User: The target is a Gas1-like protein from Agaricomycetes incertae sedis, possibly a single domain: MFSKSFFASLFVVALSTQAYAHAVISPALGVKGAPVRNDAKKPNANDECGGVNIAQTLATTTPIVANGNSFTATITNFNGGKDGSREIKSLQVDASGTGKSFVKGTVTTNGDAAPAATGTQNIVGSLPAGTQCTGGPNHNLCLVSMTTGGGFGNCVAPLLSTF

The starting design is a 77-residue minibinder: DSKKEKKEFMKDLQKLQKQMQKALQNPSEEGMEKAKKMQKRMMKKYAGNEKKRDFVKQFFKTFMDDYEAAIAAKLKQ

Predicted complex (target, then binder):
């Protein structure tokens, strides 16, 4: 006769909210106006812009007018702490603007790795020397994918030179 | 286009974008009117160069779309 030792097992449905590191780097492909939390994307090796239709959005996104091969973007976090990191861990450049030919760029001014609160901060990236941007309808845009320490990120469109 | 002319165009775009970024931080109908005046001046400056003129037109269109969205979002608050 088995007595039922009934564990009132914690039916802890794991309610660990993945309430972490939502951040957006602006001007972002696929985002109009000021960014909000739901604009945050999770880039990965097979989808460096986080599901955004590159061909459609590259033409309608405000480009970042660079100074030489250096560009300034703004990053907004929607959480504090390490989960709301404004620190860029990966910066990749596709001179063709297609999303198919990314190479490594550099971060020259980075953001706060563990900010105390939500906020906005400038970051500076640099494209490789000699990069010629050929993306977009005027064949003058680069595509840049950035990912934060929290795993969020998105694409932006630097303009290095034109006409 | 000479190297000097390319530098001037890029410098104009850089200056415009700094002003545009500042305007997006506090969107208003007054800011929209200033942007329209800036567009008219830039279109006139580059009227004799089809590629630069067309680029300026598109550059301002992308900004104006963002700025209208920012004004609309602010009015809902």
């Amino acid at each position: 006769m088995f007595s039922k030792s009934f564990f009132a097992s914690l039916f802890v449905v794991a309610l660990s909210t993945q309430a972490y590191a939502h951040a957006v780097i602006s001007p972002a492909l696929g985002v109009k106006g000021a960014p909000v939390r739901n604009d945050a994307k999770k880039p990965n090796a097979n989808d460096e812009c986080g599901g955004v239709n590159i061909a459609q959005t590259l033409a309608t996104t405000t480009p970042i007018v660079a100074n030489g091969n250096s560009f300034t973007a703004t990053i907004t976090n929607f959480n504090g702490g390490k989960d709301g990191s404004r620190e860029i861990k990966s910066l990749q450049v596709d001179a063709s603007g297609t999303g198919k030919s990314f190479v490594k760029g550099t971060v020259t001014t980075n953001g706060d790795a563990a900010p105390a609160a939500t906020g906005t901060q400038n970051i500076v990236g640099s494209l490789p020397a000699g990069t010629q941007c050929t993306g977009g309808p005027n064949h003058n845009l680069c595509l840049v994918s950035m990912t934060t320490g929290g795993g969020f990120g998105n694409c932006v469109a630097p303009l290095l030179s034109t006409f | 286009d000479s190297k000097k002319e390319k530098k001037e165009f890029m410098k104009d775009l850089q200056k415009l974008q700094k002003q545009m970024q500042k305007a997006l931080q506090n969107p208003s109908e007054e800011g929209m009117e200033k942007a329209k005046k800036m567009q008219k001046r830039m279109m006139k400056k580059y009227a004799g160069n089809e590629k630069k003129r067309d680029f300026v037109k598109q550059f301002f269109k992308t900004f104006m779309d963002d700025y209208e969205a920012a004004i609309a979002a602010k009015l809902k608050q």

How does it sit?

Model: Its first and third helices lie against a surface made mostly of loops. From helix 1, Leu13, Gln14 and Gln17 gather around target Val65, with the glutamines hydrogen-bonding to nearby target backbone. From helix 3, Phe55 rests on target Leu159 and Phe163, and Asp66 hydrogen-bonds to target Thr62. All structures and binding effects here come from computation, not measurement.

User: Binder Phe59, in helix 3, packs against target Pro63 and Val65. Would you expect Phe59 to Asp to help engagement?

Model: No, it should hinder it severely. The mutant has no reliable predicted pose, probably because a charged carboxylate is costly to bury against these nonpolar residues.

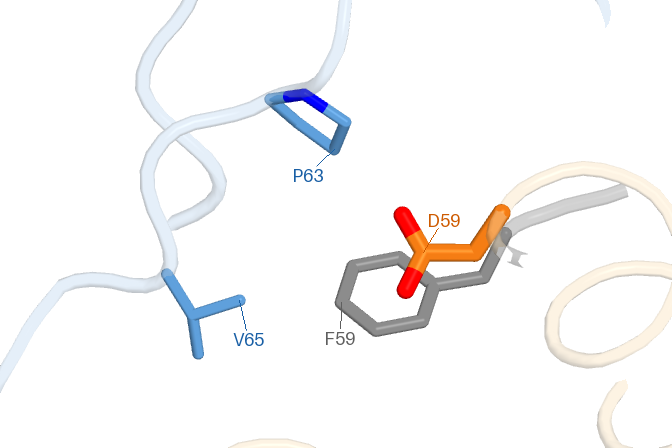
Phe59 to Asp, overlaid on the earlier pose by target Pro63 and Val65, with the old side chain gray, the new orange and target residues blue. Only one of the repeated predictions is pictured each time, with dashes for its possible hydrogen bonds; the text counts only contacts that most of the models share.

User: Gln14 touches target Val65 and hydrogen-bonds to the Ala66 backbone. Does Gln14 to Val make the binder stick better?

Model: No, predicted binding is worse. Valine only grazes those residues, and its side chain cannot hydrogen-bond, which likely explains the loss.

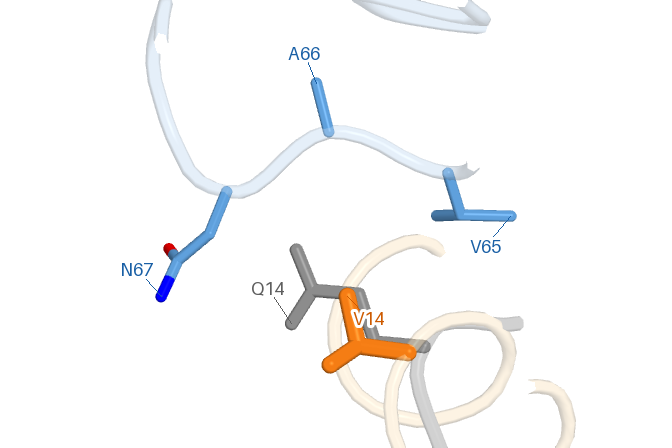
Gln14 to Val beside target Val65, Ala66 and Asn67.

User: Ala73, in helix 3, has no stable target contact. What happens with Ala73 to Met?

Model: Predicted binding improves. Methionine reaches target Gly33 and Ala34, so its length apparently extends the interface. This mutant becomes the current lead.

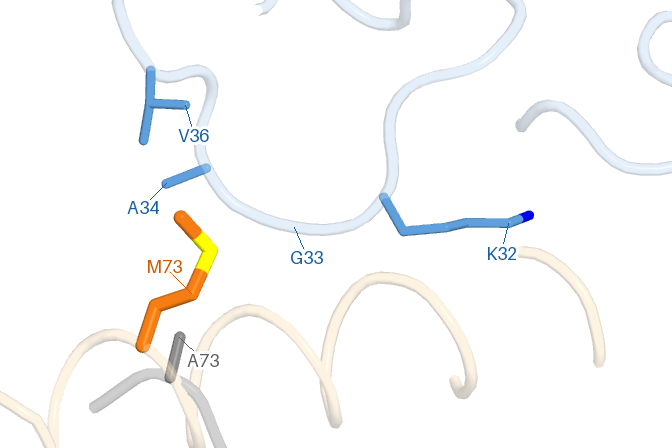
Ala73 to Met near target Lys32, Gly33, Ala34 and Val36.

User: Lys6, in helix 1, now lies against target Thr162 and Phe163. Is binding lost with Lys6 to Arg?

Model: Yes, it is predicted to decline. Arginine keeps the charge but touches only Phe163; its broader tip may fit less well.

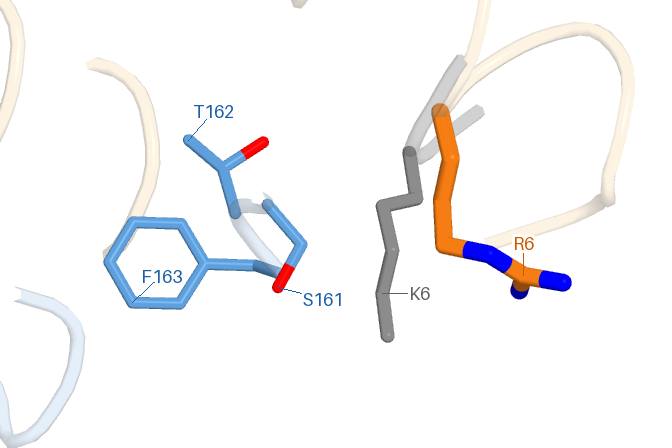
Lys6 to Arg beside target Ser161, Thr162 and Phe163.

User: Gln14 still meets target Val65 and the Ala66 backbone. Would Gln14 to Val help with Met73 in place?

Model: No, it should hinder engagement greatly. Valine now packs against target Val65 and Asn67, but that apparently cannot replace the hydrogen bond.

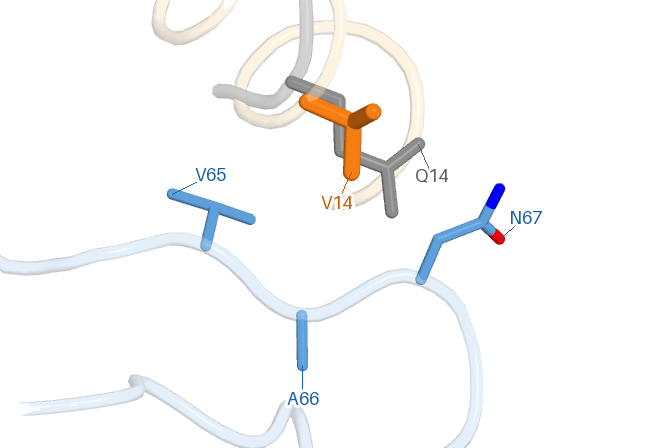
Gln14 to Val in the Met73 design, near target Val65, Ala66 and Asn67.

User: Gln21, in helix 1, just brushes target Thr72. Does Gln21 to Phe give a tighter hold?

Model: Yes, modelled binding improves. The ring settles against target Pro27, and aromatic rings often pair well with proline, a plausible source of the gain. The current lead now carries Phe21 and Met73.

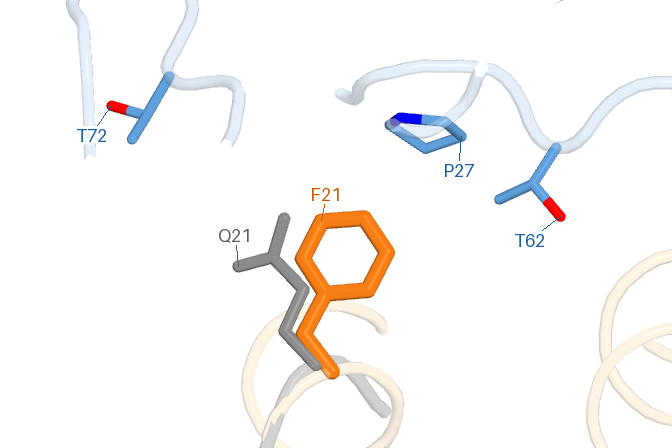
Gln21 to Phe among target Pro27, Thr62 and Thr72.

User: Phe9, in helix 1, rests on target Thr162 and Phe163. What if we go with Phe9 to Met?

Model: Predicted binding gets weaker. Methionine keeps only Thr162, suggesting that the ring's contact with Phe163 matters.

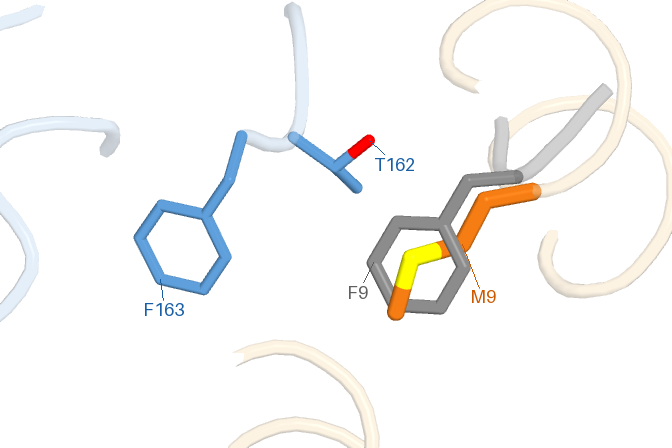
Phe9 to Met beside target Thr162 and Phe163.

User: Phe59 still covers target Pro63 and Val65. Is binding lost with Phe59 to Leu?

Model: No, a gain is predicted. Leucine keeps both contacts while the binder shifts: Met10 moves from target Leu160 and Ser161 to Ala66 and Asn67, and Gln14 bonds to the Val65 backbone. A smaller side chain that stays nonpolar may allow closer seating. Leu59 joins the current lead.

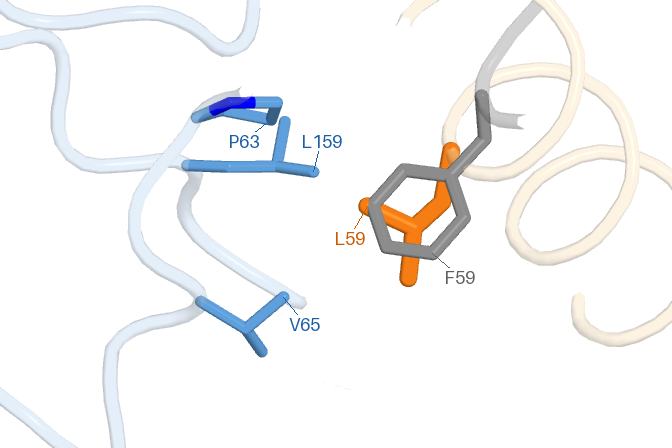
Phe59 to Leu near target Pro63, Val65 and Leu159.

User: Gln25, in helix 1, leans on target Ala34. Should Gln25 to Glu help engagement?

Model: No, it should hinder it considerably. Glutamate finds no lasting contact, and Met10 leaves target Ala66 and Asn67. Since the shapes are similar, the added charge is the likely cause.

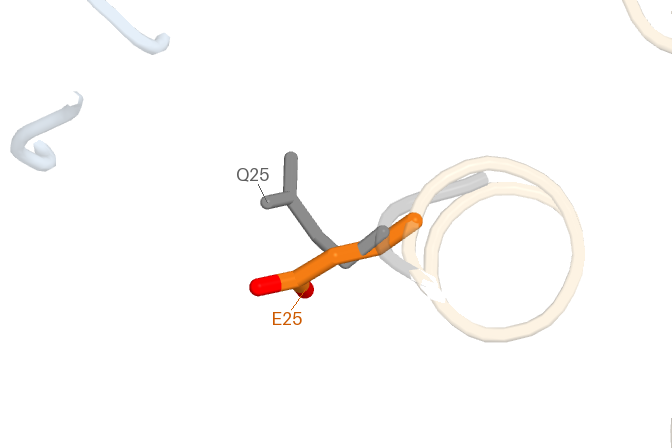
Gln25 to Glu, with the earlier binder overlaid on the new pose.

User: Met10, in helix 1, packs against target Ala66 and Asn67. Does Met10 to Arg stick better?

Model: No, predicted binding is much worse. Arginine hydrogen-bonds to Asn67 but loses Ala66, and binder Gln14 and Gln58 each lose a hydrogen bond. This spot seems to prefer a nonpolar chain.

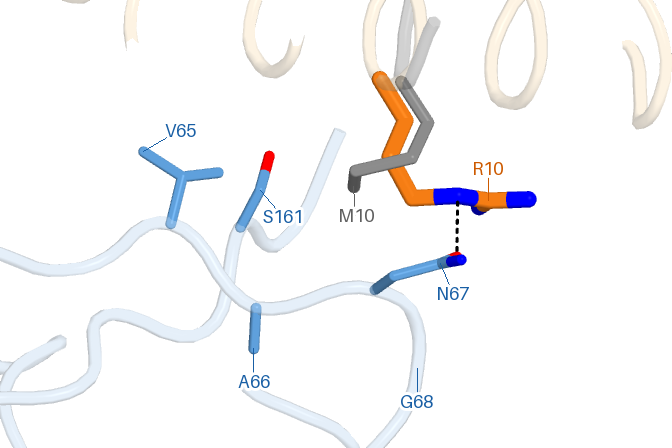
Met10 to Arg near target Val65, Ala66, Asn67, Gly68 and Ser161.

User: Ala70, in helix 3, only skims target Lys32 and Gly33. What happens with Ala70 to Ser?

Model: Computed binding drops sharply. Serine hydrogen-bonds to the target Ala34 backbone, but the binder shifts and Gln14 loses its bond to target Val65. Even a hydroxyl may disturb the fit here.

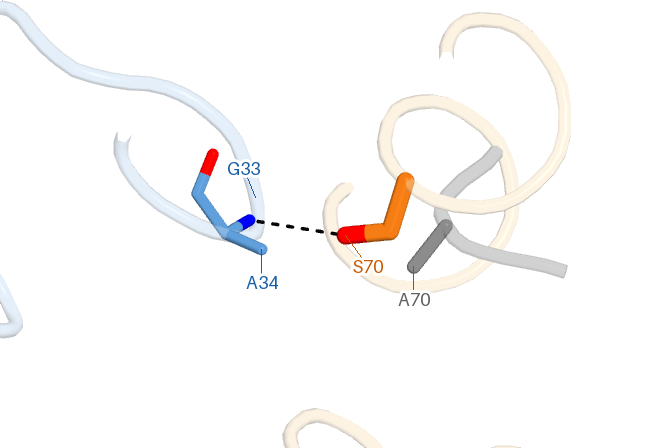
Ala70 to Ser near target Gly33 and Ala34, with the earlier binder overlaid on the new pose.

User: Back to Met10, against target Ala66 and Asn67: is binding lost with Met10 to His?

Model: Yes, a steep decline is predicted. Histidine touches target Val65 and Thr162 and bonds to the Ala66 backbone, but the pose moves, pulling binder Gln17 and Phe21 off target Ile64. As with arginine, a new polar contact seems a poor trade for methionine's fit.

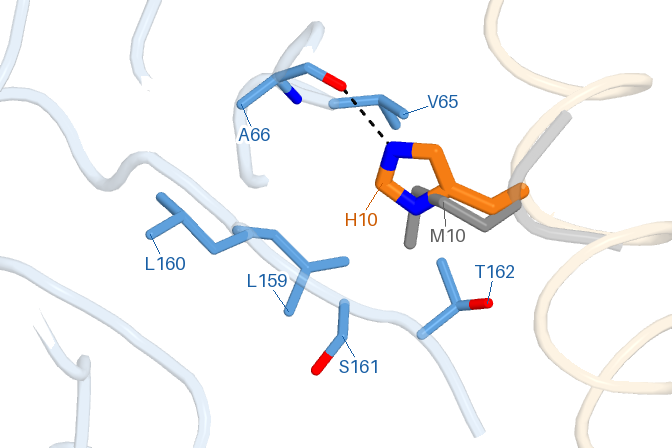
Met10 to His near target Val65, Ala66 and Leu159 through Thr162, with the earlier binder overlaid on the new pose.

User: Lys52, in helix 3, lies along target Phe163. Would you expect Lys52 to Met to help?

Model: No, engagement seems essentially unaffected in the prediction. Methionine makes the same contact, so the chain probably matters more than the charge. The current lead keeps lysine.

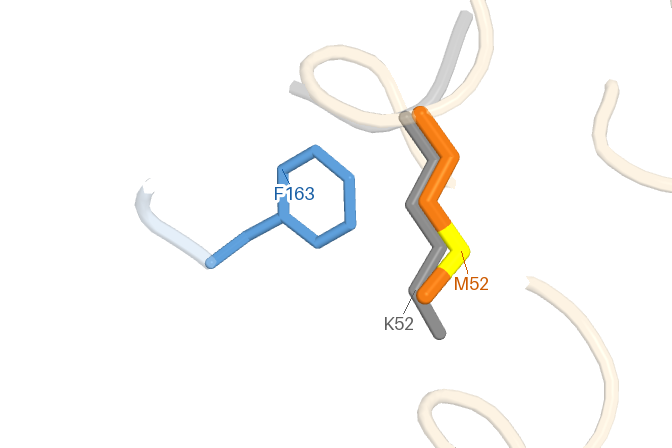
Lys52 to Met beside target Phe163.

User: Gln17 packs against target Ile64 and Val65 and bonds to the Val65 backbone. Does Gln17 to Leu tighten binding?

Model: No, it is predicted to weaken it greatly. Leucine touches target Pro63 instead, and binder Leu13 loses Val65. Despite the nonpolar neighbours, the exposed backbone probably needs an amide partner.

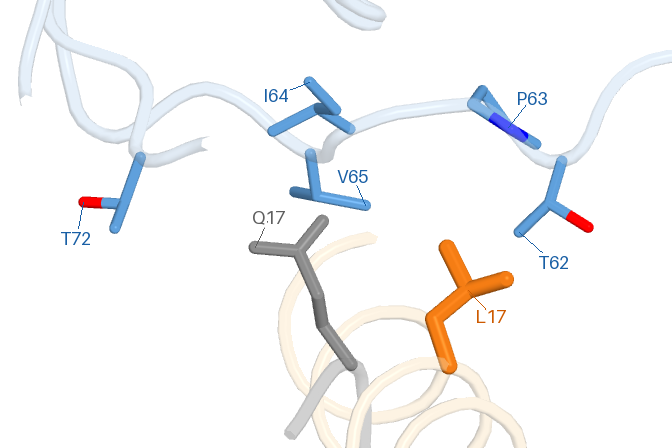
Gln17 to Leu near target Thr62 through Val65 and Thr72.

User: Gln58, in helix 3, touches target Asn138 and hydrogen-bonds to Asn140. What about Gln58 to Asn?

Model: Predicted binding gets much weaker. Asparagine scarcely reaches Asn138 and loses the Asn140 bond. The amide is the same, so being one carbon shorter is the likely problem.

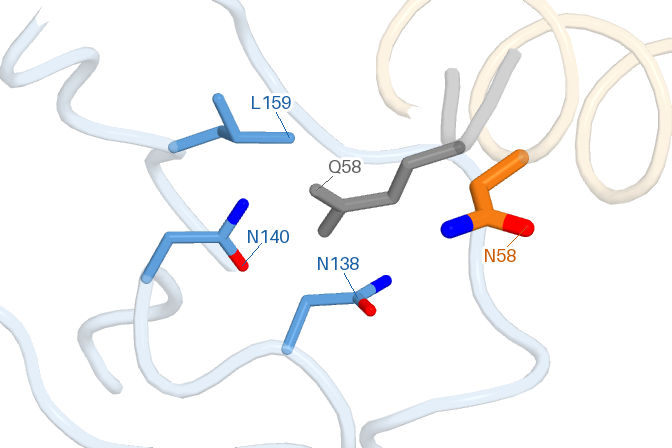
Gln58 to Asn near target Asn138, Asn140 and Leu159.

User: Phe55 now spans target Leu159, Leu160, Ser161 and Phe163. Is binding lost with Phe55 to Leu?

Model: Yes, modelled binding falls a long way. Leucine retains only Leu159 and Phe163. Unlike position 59, this one appears to need the ring's breadth.

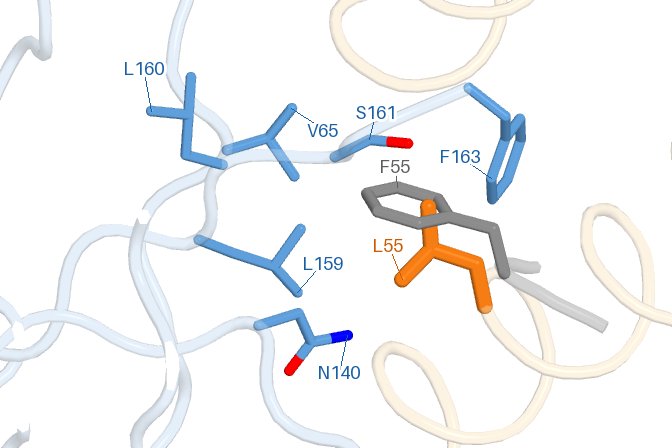
Phe55 to Leu among target Val65, Asn140, Leu159, Leu160, Ser161 and Phe163.

User: Ala70 still skims target Lys32 and Gly33. Would Ala70 to Ile help engagement?

Model: No, it should hinder it badly. Isoleucine packs against target Ala34, but the binder shifts and Phe9 loses target Phe163. With serine also unfavorable, limited room looks likelier than polarity as the cause.

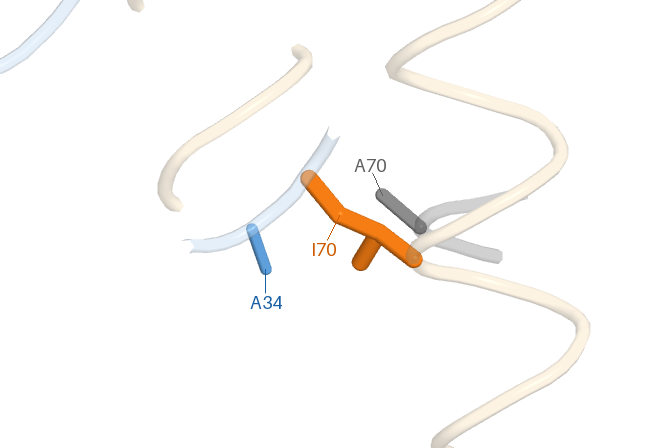
Ala70 to Ile beside target Ala34, with the earlier binder overlaid on the new pose.

User: At that same light contact with target Lys32 and Gly33, does Ala70 to Glu stick better?

Model: No, predicted binding is far worse. Glutamate only brushes target Ala34, with no salt bridge to Lys32, and the pose shifts again. Polar, nonpolar and charged replacements all displace the binder, suggesting that alanine's smallness is what counts.

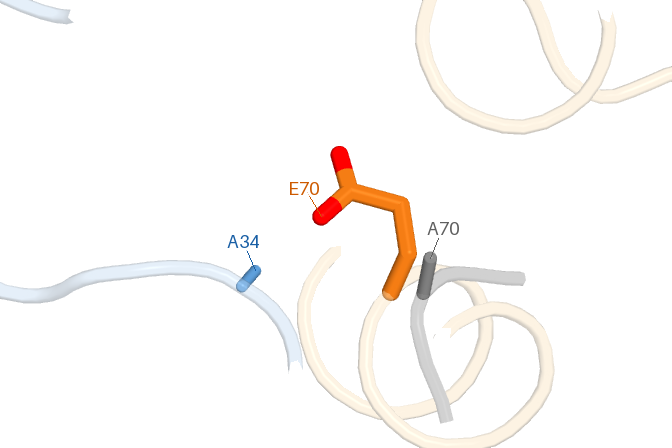
Ala70 to Glu beside target Ala34, with the earlier binder overlaid on the new pose.

User: Which design comes out best overall?

Model: The one combining Ala73 to Met, Gln21 to Phe and Phe59 to Leu. It is predicted to bind far better than the start, with a confidently modelled interface.

Its sequence is: DSKKEKKEFMKDLQKLQKQMFKALQNPSEEGMEKAKKMQKRMMKKYAGNEKKRDFVKQLFKTFMDDYEAAIAMKLKQ

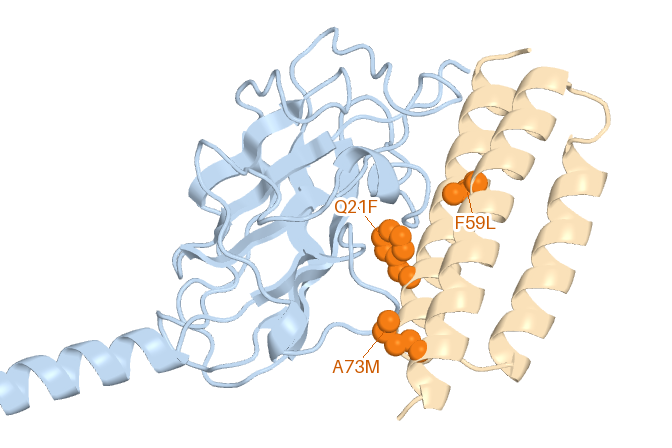
The final complex, with the target pale blue, the binder pale orange and the changed side chains as orange spheres.

User: What does this target want from a binder?

Model: The predictions favor nonpolar side chains sized to each patch. On the binder, that means Leu59 against target Pro63 and Val65, flexible Met10 against Ala66 and Asn67, and aromatic Phe9 and Phe55 around Phe163, where Lys6 also suits better than arginine. Phe21 extends the interface to target Pro27 and Ile64, and Met73 to target Lys32, which also forms a salt bridge with binder Asp66 in this design.

They also favor glutamines: binder Gln14 and Gln17 to bond to the target Val65 backbone, Gln58 to reach target Asn140, and neutral Gln25 beside target Ala34. Position 52 accepts lysine or methionine.

They argue against negative charge at binder positions 25 and 59, polar replacements for Met10, nonpolar replacements for Gln14 and Gln17, smaller side chains at 55 and 58, and anything larger than alanine at 70. A new contact seems to be worth little if it unseats the rest of the interface.